Researcher: The target is TonB from Nitrospira, possibly just one domain of this energy transducer. Its site is a largely helical patch with neighbouring loops and a little strand.

Target sequence: MPSIRESIRLVNRPTPRAREAIVSRILHADYGWLAEMLFAKVEQSKRYPTFAKSRRWQGNVMLQAVIHEDGSISDITIVTPSGHSILDLDAVALLEQASPVQLKYPLGQSHVVVHIPIGYRLE

Starting nanobody: QVQLVESGGGLVQAGGSLRLSCAASGRISDINFYGWFRQAQGKEREFVATITRISGIAYYTNSVKGRFTISRDDATNTVYLQMNSLKPEDTAIYYCAAMRRGYLGDFLDSSYYSYWGQGTQVTVSS

Structure prediction before any mutation:
């Protein structure tokens, strides 16, 4: 499966001032820490839903969410459904349970909007 | 630790509408999903609809899609089931249920729901 770290993308961009622009670019350039924190929190709860597994349903769900400076996650929406509503809802619940995350570094603004892929694959 | 109380059931003619309410109290932060199940006389309890507590994203059984709408109000911790275009086969006792955080079992399966209301009767006459 592709690394969740490389899949998470910032949807909104801060309006930088000179000094804040340097810090903001560094934070954007190194989203690895945020991707790693989200991946770890999601993987703690991730289970293949039994009904979907028995039907051999697979797919990728793309979620959009708001990550706040206090680490809370809100406004979770399905950007691209997997093709199976059960997988889509499981993905939403996984991300909801990851809230709040303990941010390793500041976001540089009150919140960021991210796209988060969650994959369901059978071996 | 969570109590669920349904209301809004009753007798309605086919084609009519009814709105069920489910007031949740106690440790609401312990809830992942709210759900509605129903049990007709002589039948197994069946899944109707579910909604994620925080994001409000819903899923419905096929027989109610387009007719029923589940929703929630975080300010009052109340879950609703708006039932439109009711049919005699919708006659059942309707139960509000909630699934605990920390376990993401199948939200279609009633055995994964830890909290249940007492049920409210919905009767749809021809």
């Amino acid at each position: 499966m592709p690394s969740i770290r490389e899949s998470i993308r910032l949807v909104n961009r801060p309006t930088p001032r000179a000094r804040e622009a340097i810090v903001s670019r560094i934070l954007h350039a190194d989203y690895g820490w945020l991707a790693e924190m989200l991946f770890a929190k999601v993987e703690q709860s991730k289970r293949y839903p039994t009904f979907a597994k028995s039907r051999r349903w697979q797919g990728n769900v793309m979620l959009q969410a708001v990550i706040h400076e206090d680490g809370s996650i809100s406004d979770i929406t399905i950007v691209t459904p997997s093709g199976h509503s059960i997988l889509d809802l499981d993905a939403v619940a996984l991300l909801e349970q990851a809230s709040p995350v303990q941010l390793k570094y500041p976001l540089g603004q009150s919140h960021v909007v991210v796209h988060i892929p969650i994959g369901y694959r059978l071996e | 630790q969570v109590q669920l109380v349904e209301s809004g059931g009753g007798l309605v003619q086919a084609g009519g509408s009814l709105r069920l309410s489910c007031a949740a109290s106690g440790r609401i932060s312990d809830i992942n999903f709210y759900g509605w199940f129903r049990q007709a006389q002589g039948k197994e309890r069946e899944f109707v609809a579910t909604i994620t507590r925080i994001s409000g994203i819903a899923y419905y059984t096929n027989s109610v899609k387009g007719r029923f709408t589940i929703s929630r109000d975080d300010a009052t911790n109340t879950v609703y089931l708006q039932m439109n275009s009711l049919k005699p086969e919708d006659t059942a006792i309707y139960y509000c249920a909630a699934m605990r955080r920390g376990y993401l079992g199948d939200f279609l399966d009633s055995s994964y729901y830890s909290y249940w209301g007492q049920g409210t009767q919905v009767t749809v006459s021809s």

Modeller: Every structure and binding effect here comes from computation, with none measured in a laboratory. Numbering runs sequentially along each chain, without an antibody scheme.

Researcher: Take T50Y/F107Y/L108E. The binder's Thr50 grazes target Leu89, Phe107 rests on Ile86 and Leu89, and Leu108 on Phe51 and Ile86. Is this variant predicted to at least match the start?

Modeller: No, it falls far short, with no reliable pose. Putting a charge against hydrophobic Phe51 and Ile86 may be costly, though Tyr50 could also crowd the interface. The starting design stays.

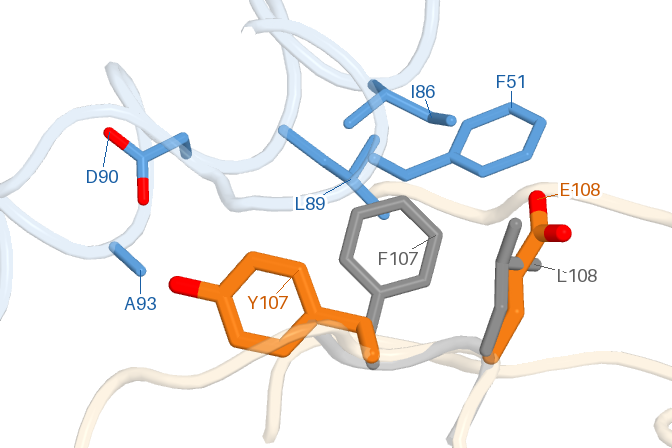
F107Y/L108E laid onto the starting pose near target Phe51, Ile86 and Leu89, with old side chains gray, new ones orange and target residues blue. These views use one predicted model apiece and draw its polar contacts as dashes; the text goes by what most predictions agree on, which may be fewer bonds.

Researcher: In CDR1, Asn32 brushes target Glu96 and Gln97, and Phe33 packs against Leu89 and Ala93. In CDR3, Leu108 meets Phe51 and Ile86. Tighter or looser predicted binding after N32L/F33L/L108M?

Modeller: Tighter, making this the best design so far. Leu32 settles against Gln97, Leu33 only skims its partners, and Met108 keeps Phe51. Leucine may cover the helix better than polar asparagine, but the replacements share the credit.

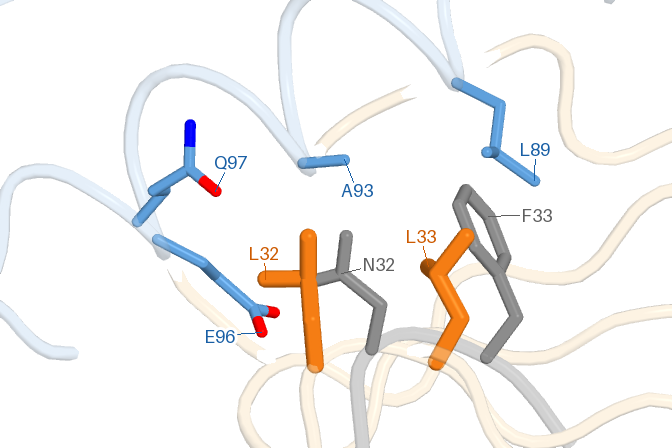
N32L/F33L beside target Leu89, Ala93, Glu96 and Gln97.

Researcher: CDR2's Thr52 touches target Leu89 and hydrogen-bonds to Glu96, while Met108 lies on Phe51. Does T52V/M108I improve modelled binding?

Modeller: Yes, it goes up, and both replacements carry forward. Val52 trades the hydrogen bond for packing against Leu89, Val92 and Glu96. Ile108 keeps Phe51, and the binder's Asp106 now reaches Pro49. A snugger hydrophobic fit at either position could explain it.

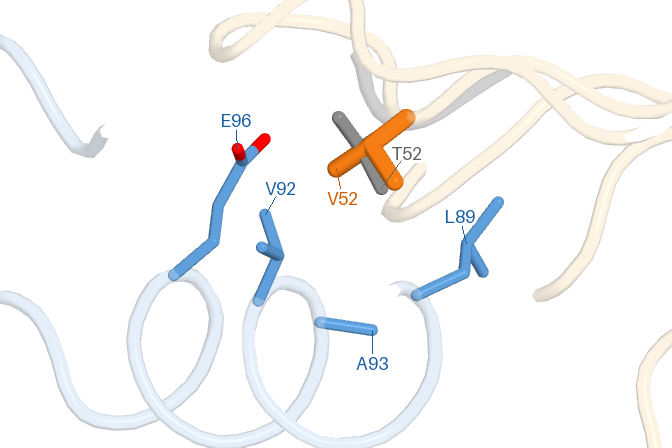
T52V with target Leu89, Val92, Ala93 and Glu96.

Researcher: What about I28T/V52T/S114A? The binder's Ile28 and Ser114 have no lasting target contact, and Val52 touches Leu89, Val92 and Glu96. Is a gain in affinity predicted?

Modeller: No, it is about unchanged, so Val52 stays. Thr52 regains the Glu96 hydrogen bond and still touches Leu89 and Val92, while the other two make no steady contact. Threonine and valine have similar shapes, and either seems acceptable here.

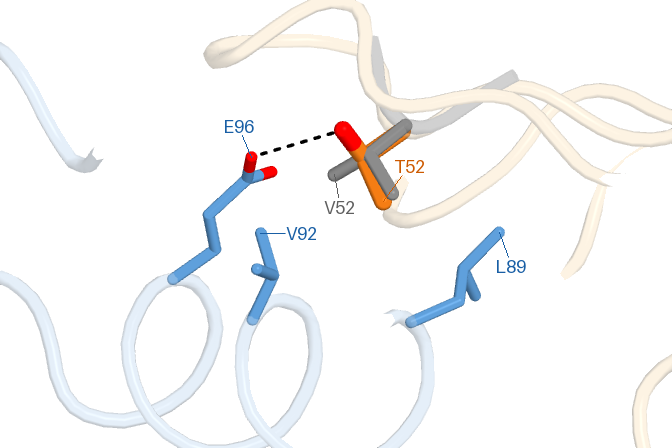
V52T facing target Leu89, Val92 and Glu96.

Researcher: In CDR3, Leu104 sits on target Ala93 and Leu94, and Phe107 on Ile86 and Leu89. Tell me if L104F/F107Y compromises predicted binding.

Modeller: No, it is intact but no better, so neither is kept. Phe104 reaches Ser45, Arg47 and Leu94. Tyr107 touches Leu89 and Ala93 and hydrogen-bonds to Asp90, but leaves Ile86, and the binder's Asp106 loses Pro49. Gains and losses may cancel. This also suggests Tyr107 was not the main trouble in the first variant.

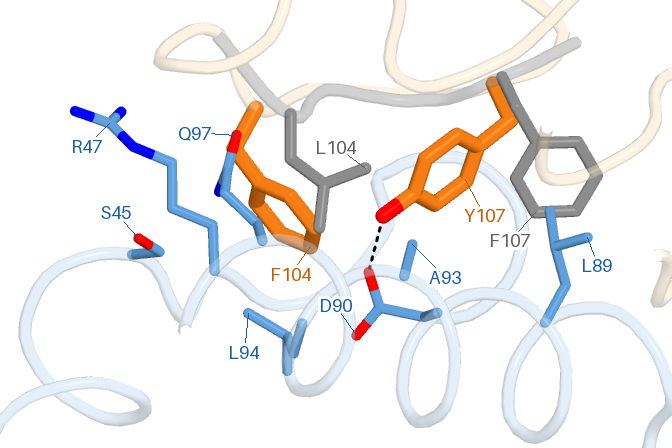
L104F/F107Y among target Ser45, Arg47, Leu89, Asp90, Ala93 and Leu94.

Researcher: The binder's Leu32 lies against target Glu96 and Gln97, and Ile57 against Val92. True or false: L32R/I57F changes modelled binding very little.

Modeller: False; it deteriorates sharply, and the variant is dropped. Arg32 touches Ala93 and hydrogen-bonds to Gln97, and Phe57 adds Ile78, but the binder's Val52 loses Val92 and Glu96. The long, charged arginine may disturb that neighbouring packing.

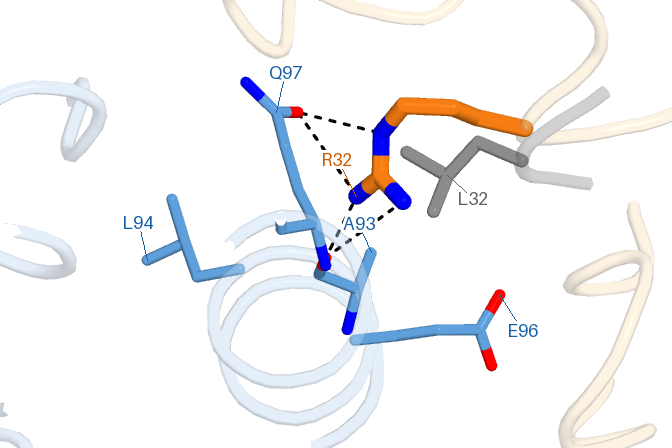
L32R near target Ala93, Leu94, Glu96 and Gln97.

Researcher: Consider L32K/V52K/R101Y. Leu32 and Val52 pack along the target helix around Glu96. CDR3's Arg101 leans on Gln97 and hydrogen-bonds to the backbone of Glu96, Gln97 and Ser99. Is this expected to equal the best design so far?

Modeller: No, it falls well below, with no dependable pose. Arginine's guanidinium can feed several backbone carbonyls at a helix end, which tyrosine cannot. The lysines also put charge where hydrophobic side chains sat, so there are several plausible causes.

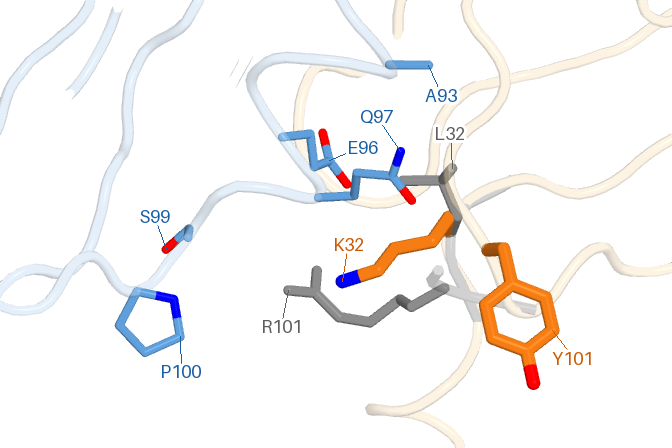
R101Y/L32K laid onto the earlier pose, by target Glu96, Gln97 and Ser99.

Researcher: Ser55 hydrogen-bonds to target Glu96 through both backbone and side chain, Arg101 holds the helix end, and Gly105 has no steady partner. Is predicted binding tighter or looser with S55K/R101S/G105I?

Modeller: Much looser, and the pose is uncertain. Lysine might seem a match for glutamate, but it removes a short, well-placed hydroxyl. Ser101 probably cannot reach arginine's partners, and Ile105 may restrict the loop.

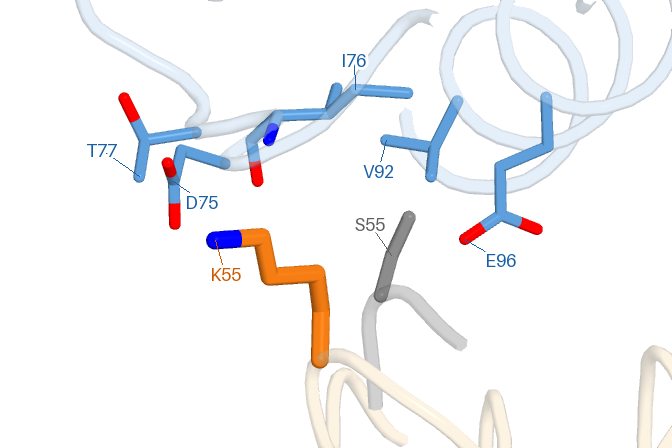
S55K near target Asp75, Ile76, Val92 and Glu96.

Researcher: The binder's Tyr59 covers target Ser85 and Ile86, Arg53 skims Glu96, and Tyr103 skims Gln97. Does R53Y/Y59A/Y103G help predicted binding?

Modeller: No, it is far worse. Positions 53 and 103 remain marginal, while Ala59 touches Leu89 instead of Ser85 and Ile86. Losing the ring's broad cover is the likeliest cost, though Gly103 could also loosen CDR3.

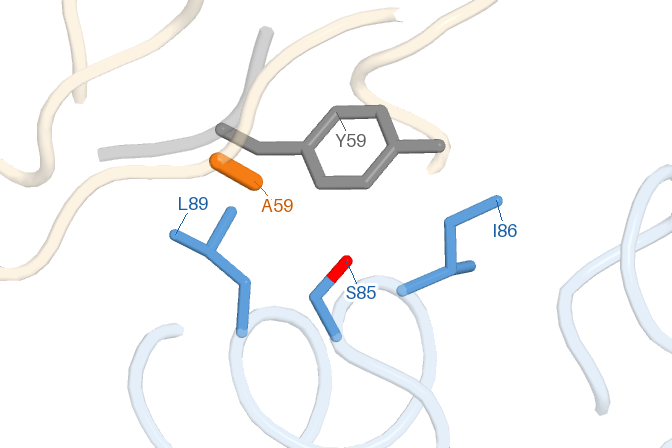
Y59A opposite target Ser85, Ile86 and Leu89.

Researcher: The binder's Ala58 grazes target Leu89. Asp106 packs against Pro49 and Thr50, hydrogen-bonding to the Thr50 side chain and the backbone of Thr50 and Phe51. Does A58M/D106L raise computed affinity?

Modeller: No, it reduces it greatly, leaving no trustworthy pose. A carboxylate suits the exposed backbone NH groups at the start of a helix, and leucine's side chain accepts no hydrogen bonds. That probably removes an anchor, although Met58 may contribute.

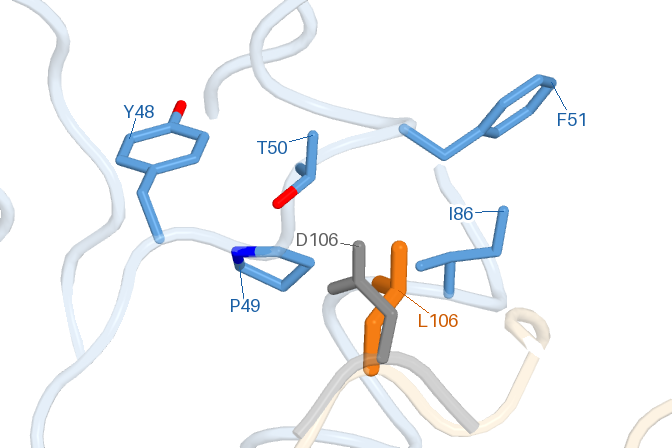
D106L beside target Pro49, Thr50 and Phe51.

Researcher: Tyr59 lies over target Ser85 and Ile86, and Arg101 bonds to the backbone around Gln97. Is Y59S/R101N predicted to compromise binding?

Modeller: Yes, severely. Ser59 touches only Leu89, and Asn101 just brushes Gln97, without the backbone hydrogen bonds. Both look too short to do their predecessors' jobs.

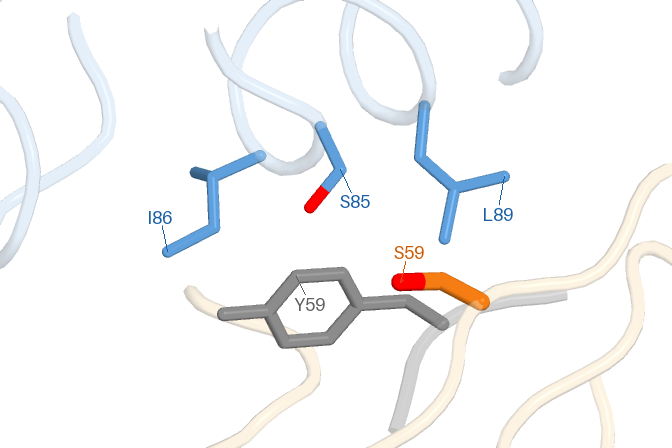
Y59S with target Ser85, Ile86 and Leu89.

Researcher: Leu32 contacts target Glu96 and Gln97. Ile54 packs against Glu96 and bonds to it through its backbone, and Ser55 hydrogen-bonds to it too. True or false: L32H/I54R/S55W leaves modelled binding much the same.

Modeller: False; it drops steeply, and no convincing pose emerges. CDR2 cradles Glu96 closely, so bulky tryptophan and arginine may distort that fit. His32 could add to the problem.

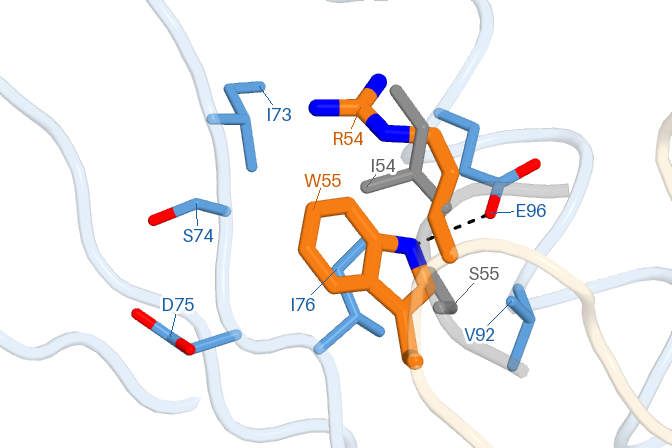
S55W/I54R near target Asp75, Ile76, Val92 and Glu96.

Researcher: The binder's Ile57 touches target Val92, and Gly102's backbone hydrogen-bonds to Gln97. Is I57F/G102L predicted to be at least as good as the best design so far?

Modeller: Yes, it roughly matches it, without displacing it. Phe57 adds Ile78. Leu102 loses the Gln97 bond, but the backbone of the binder's Arg101 makes one, perhaps compensating. Since Phe57 is tolerated here, Arg32 becomes the stronger suspect in L32R/I57F.

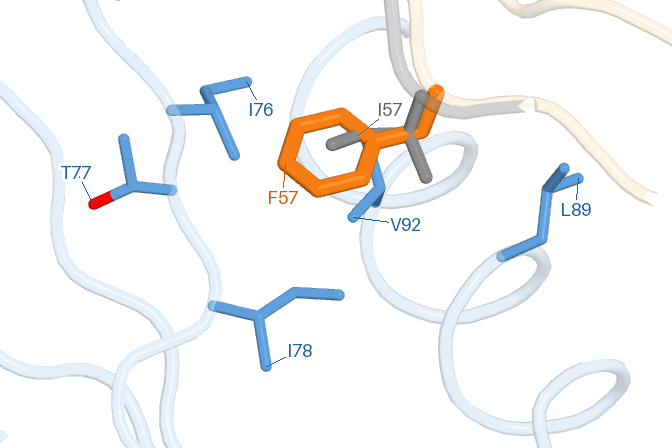
I57F against target Ile78, Leu89 and Val92.

Researcher: Tyr103 skims target Gln97, Asp106 grips Thr50 and the Phe51 backbone, and Ile108 rests on Phe51. Tighter or looser in the model after Y103F/D106E/I108V?

Modeller: Looser. Phe103 stays marginal. Glu106 keeps its Thr50 bonds but misses the Phe51 backbone, and Val108 leaves Phe51 and only grazes Ile86. Even conservative replacements seem to matter here, with one side chain a carbon too long and the other a carbon too short.

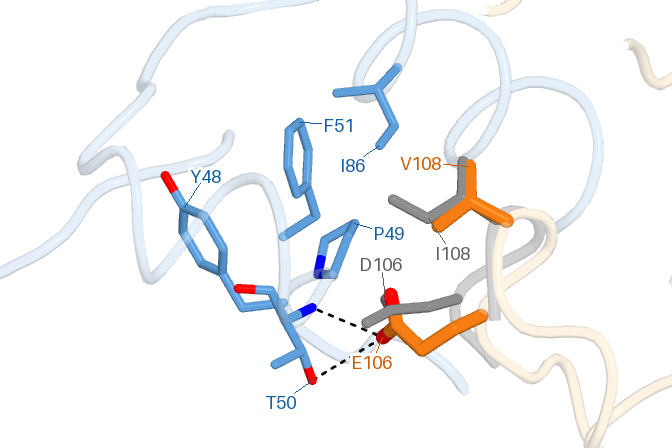
D106E/I108V around target Pro49, Thr50, Phe51 and Ile86.

Researcher: Leu32 packs against target Glu96 and Gln97, and Val52 against Leu89, Val92 and Glu96. Does L32Q/V52T bind better in the predictions?

Modeller: No, much worse. Gln32 hydrogen-bonds to Glu96 and Gln97, yet Thr52 scarcely reaches the helix, and the binder's Ile54 and Gly102 lose their backbone bonds. Thr52 was tolerated alongside Leu32, so glutamine is the likelier cause. Its new hydrogen bonds may come at the expense of the surrounding fit.

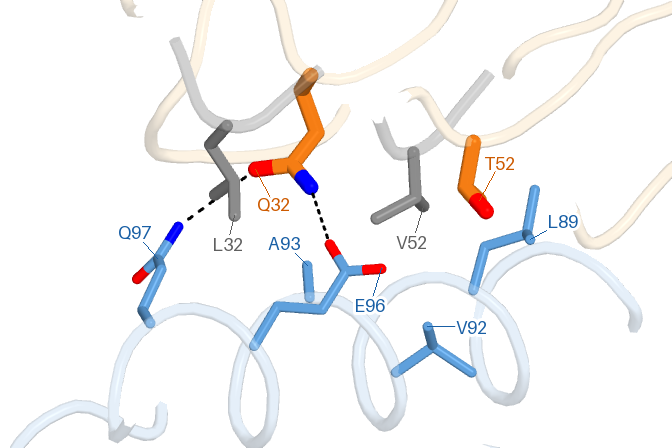
L32Q/V52T along target Leu89, Val92, Glu96 and Gln97.

Researcher: Leu33 brushes target Leu89 and Ala93, Arg53 brushes Glu96, and Leu104 sits on Ala93 and Leu94. Is L33H/R53N/L104Y a predicted gain in affinity?

Modeller: No, it lowers affinity in the model. Asn53 stays marginal, His33 packs against Leu89 and Ala93, and Tyr104 spreads toward Ser45 and Lys46, hydrogen-bonding to Asp90 and the Arg47 backbone. These richer contacts don't explain the loss, though burying polar histidine on a hydrophobic surface might.

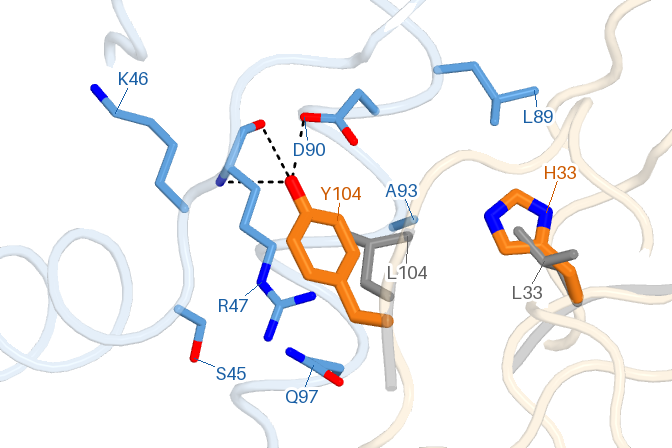
L104Y/L33H among target Arg47, Leu89, Asp90 and Ala93.

Researcher: CDR1's Asp30 and Ile31 have no stable target contact, and Phe107 lies on Ile86 and Leu89. Tell me if D30E/I31V/F107V compromises modelled binding.

Modeller: It doesn't; it strengthens it, and all three are kept. Val107 retains both partners, while Glu30 and Val31 make no steady contact. The contacts offer no clear reason. A compact valine may fit more easily, or CDR1 may shift favorably.

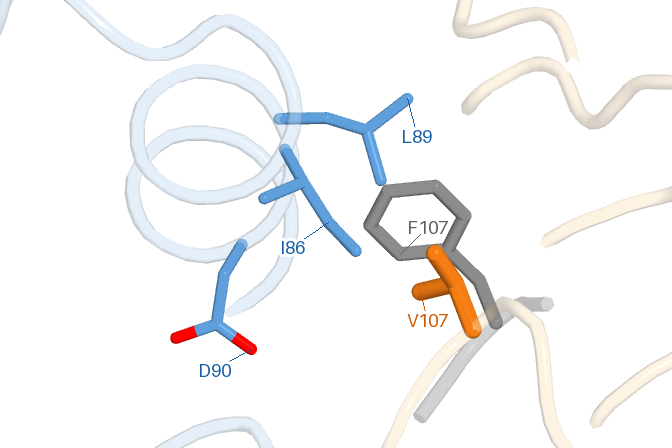
F107V beside target Ile86, Leu89 and Asp90.

Researcher: Which design is best overall?

Modeller: That one, combining D30E/I31V/N32L/F33L/T52V/F107V/L108I. It is predicted to bind far better than the start, with a confidently modelled interface.

Final sequence: QVQLVESGGGLVQAGGSLRLSCAASGRISEVLLYGWFRQAQGKEREFVATIVRISGIAYYTNSVKGRFTISRDDATNTVYLQMNSLKPEDTAIYYCAAMRRGYLGDVIDSSYYSYWGQGTQVTVSS

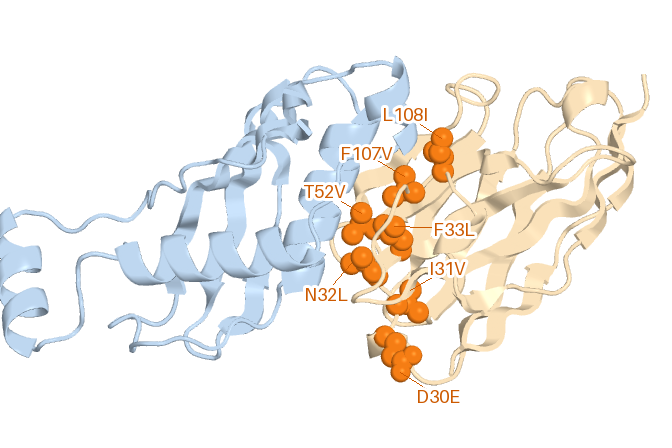
The final complex, with target pale blue, binder pale orange and side chains that differ from the start as orange spheres.

Researcher: What does this target want from a binder?

Modeller: The predictions favor hydrophobic cover held by precise polar anchors, although combined replacements leave individual roles inferred. On the binder, Leu32, Val52, Ile57, Leu104 and Val107 cover the target helix from Ile86 to Gln97. Tyr59 supplies a broad ring over Ser85 and Ile86, and Ile108 reaches Phe51. For anchors, they favor Asp106 at the Thr50 and Phe51 backbone, the Ile54 backbone and small Ser55 at Glu96, and long Arg101 at the helix end.

Threonine at 52 and aromatic rings at 57 and 107 can be tolerated. The predictions argue against polar or charged residues at 32, charge at 52 or 108, bulk at 55, shrinking 59, and replacing Arg101 or Asp106. Extra contacts alone are no reason to expect tighter binding.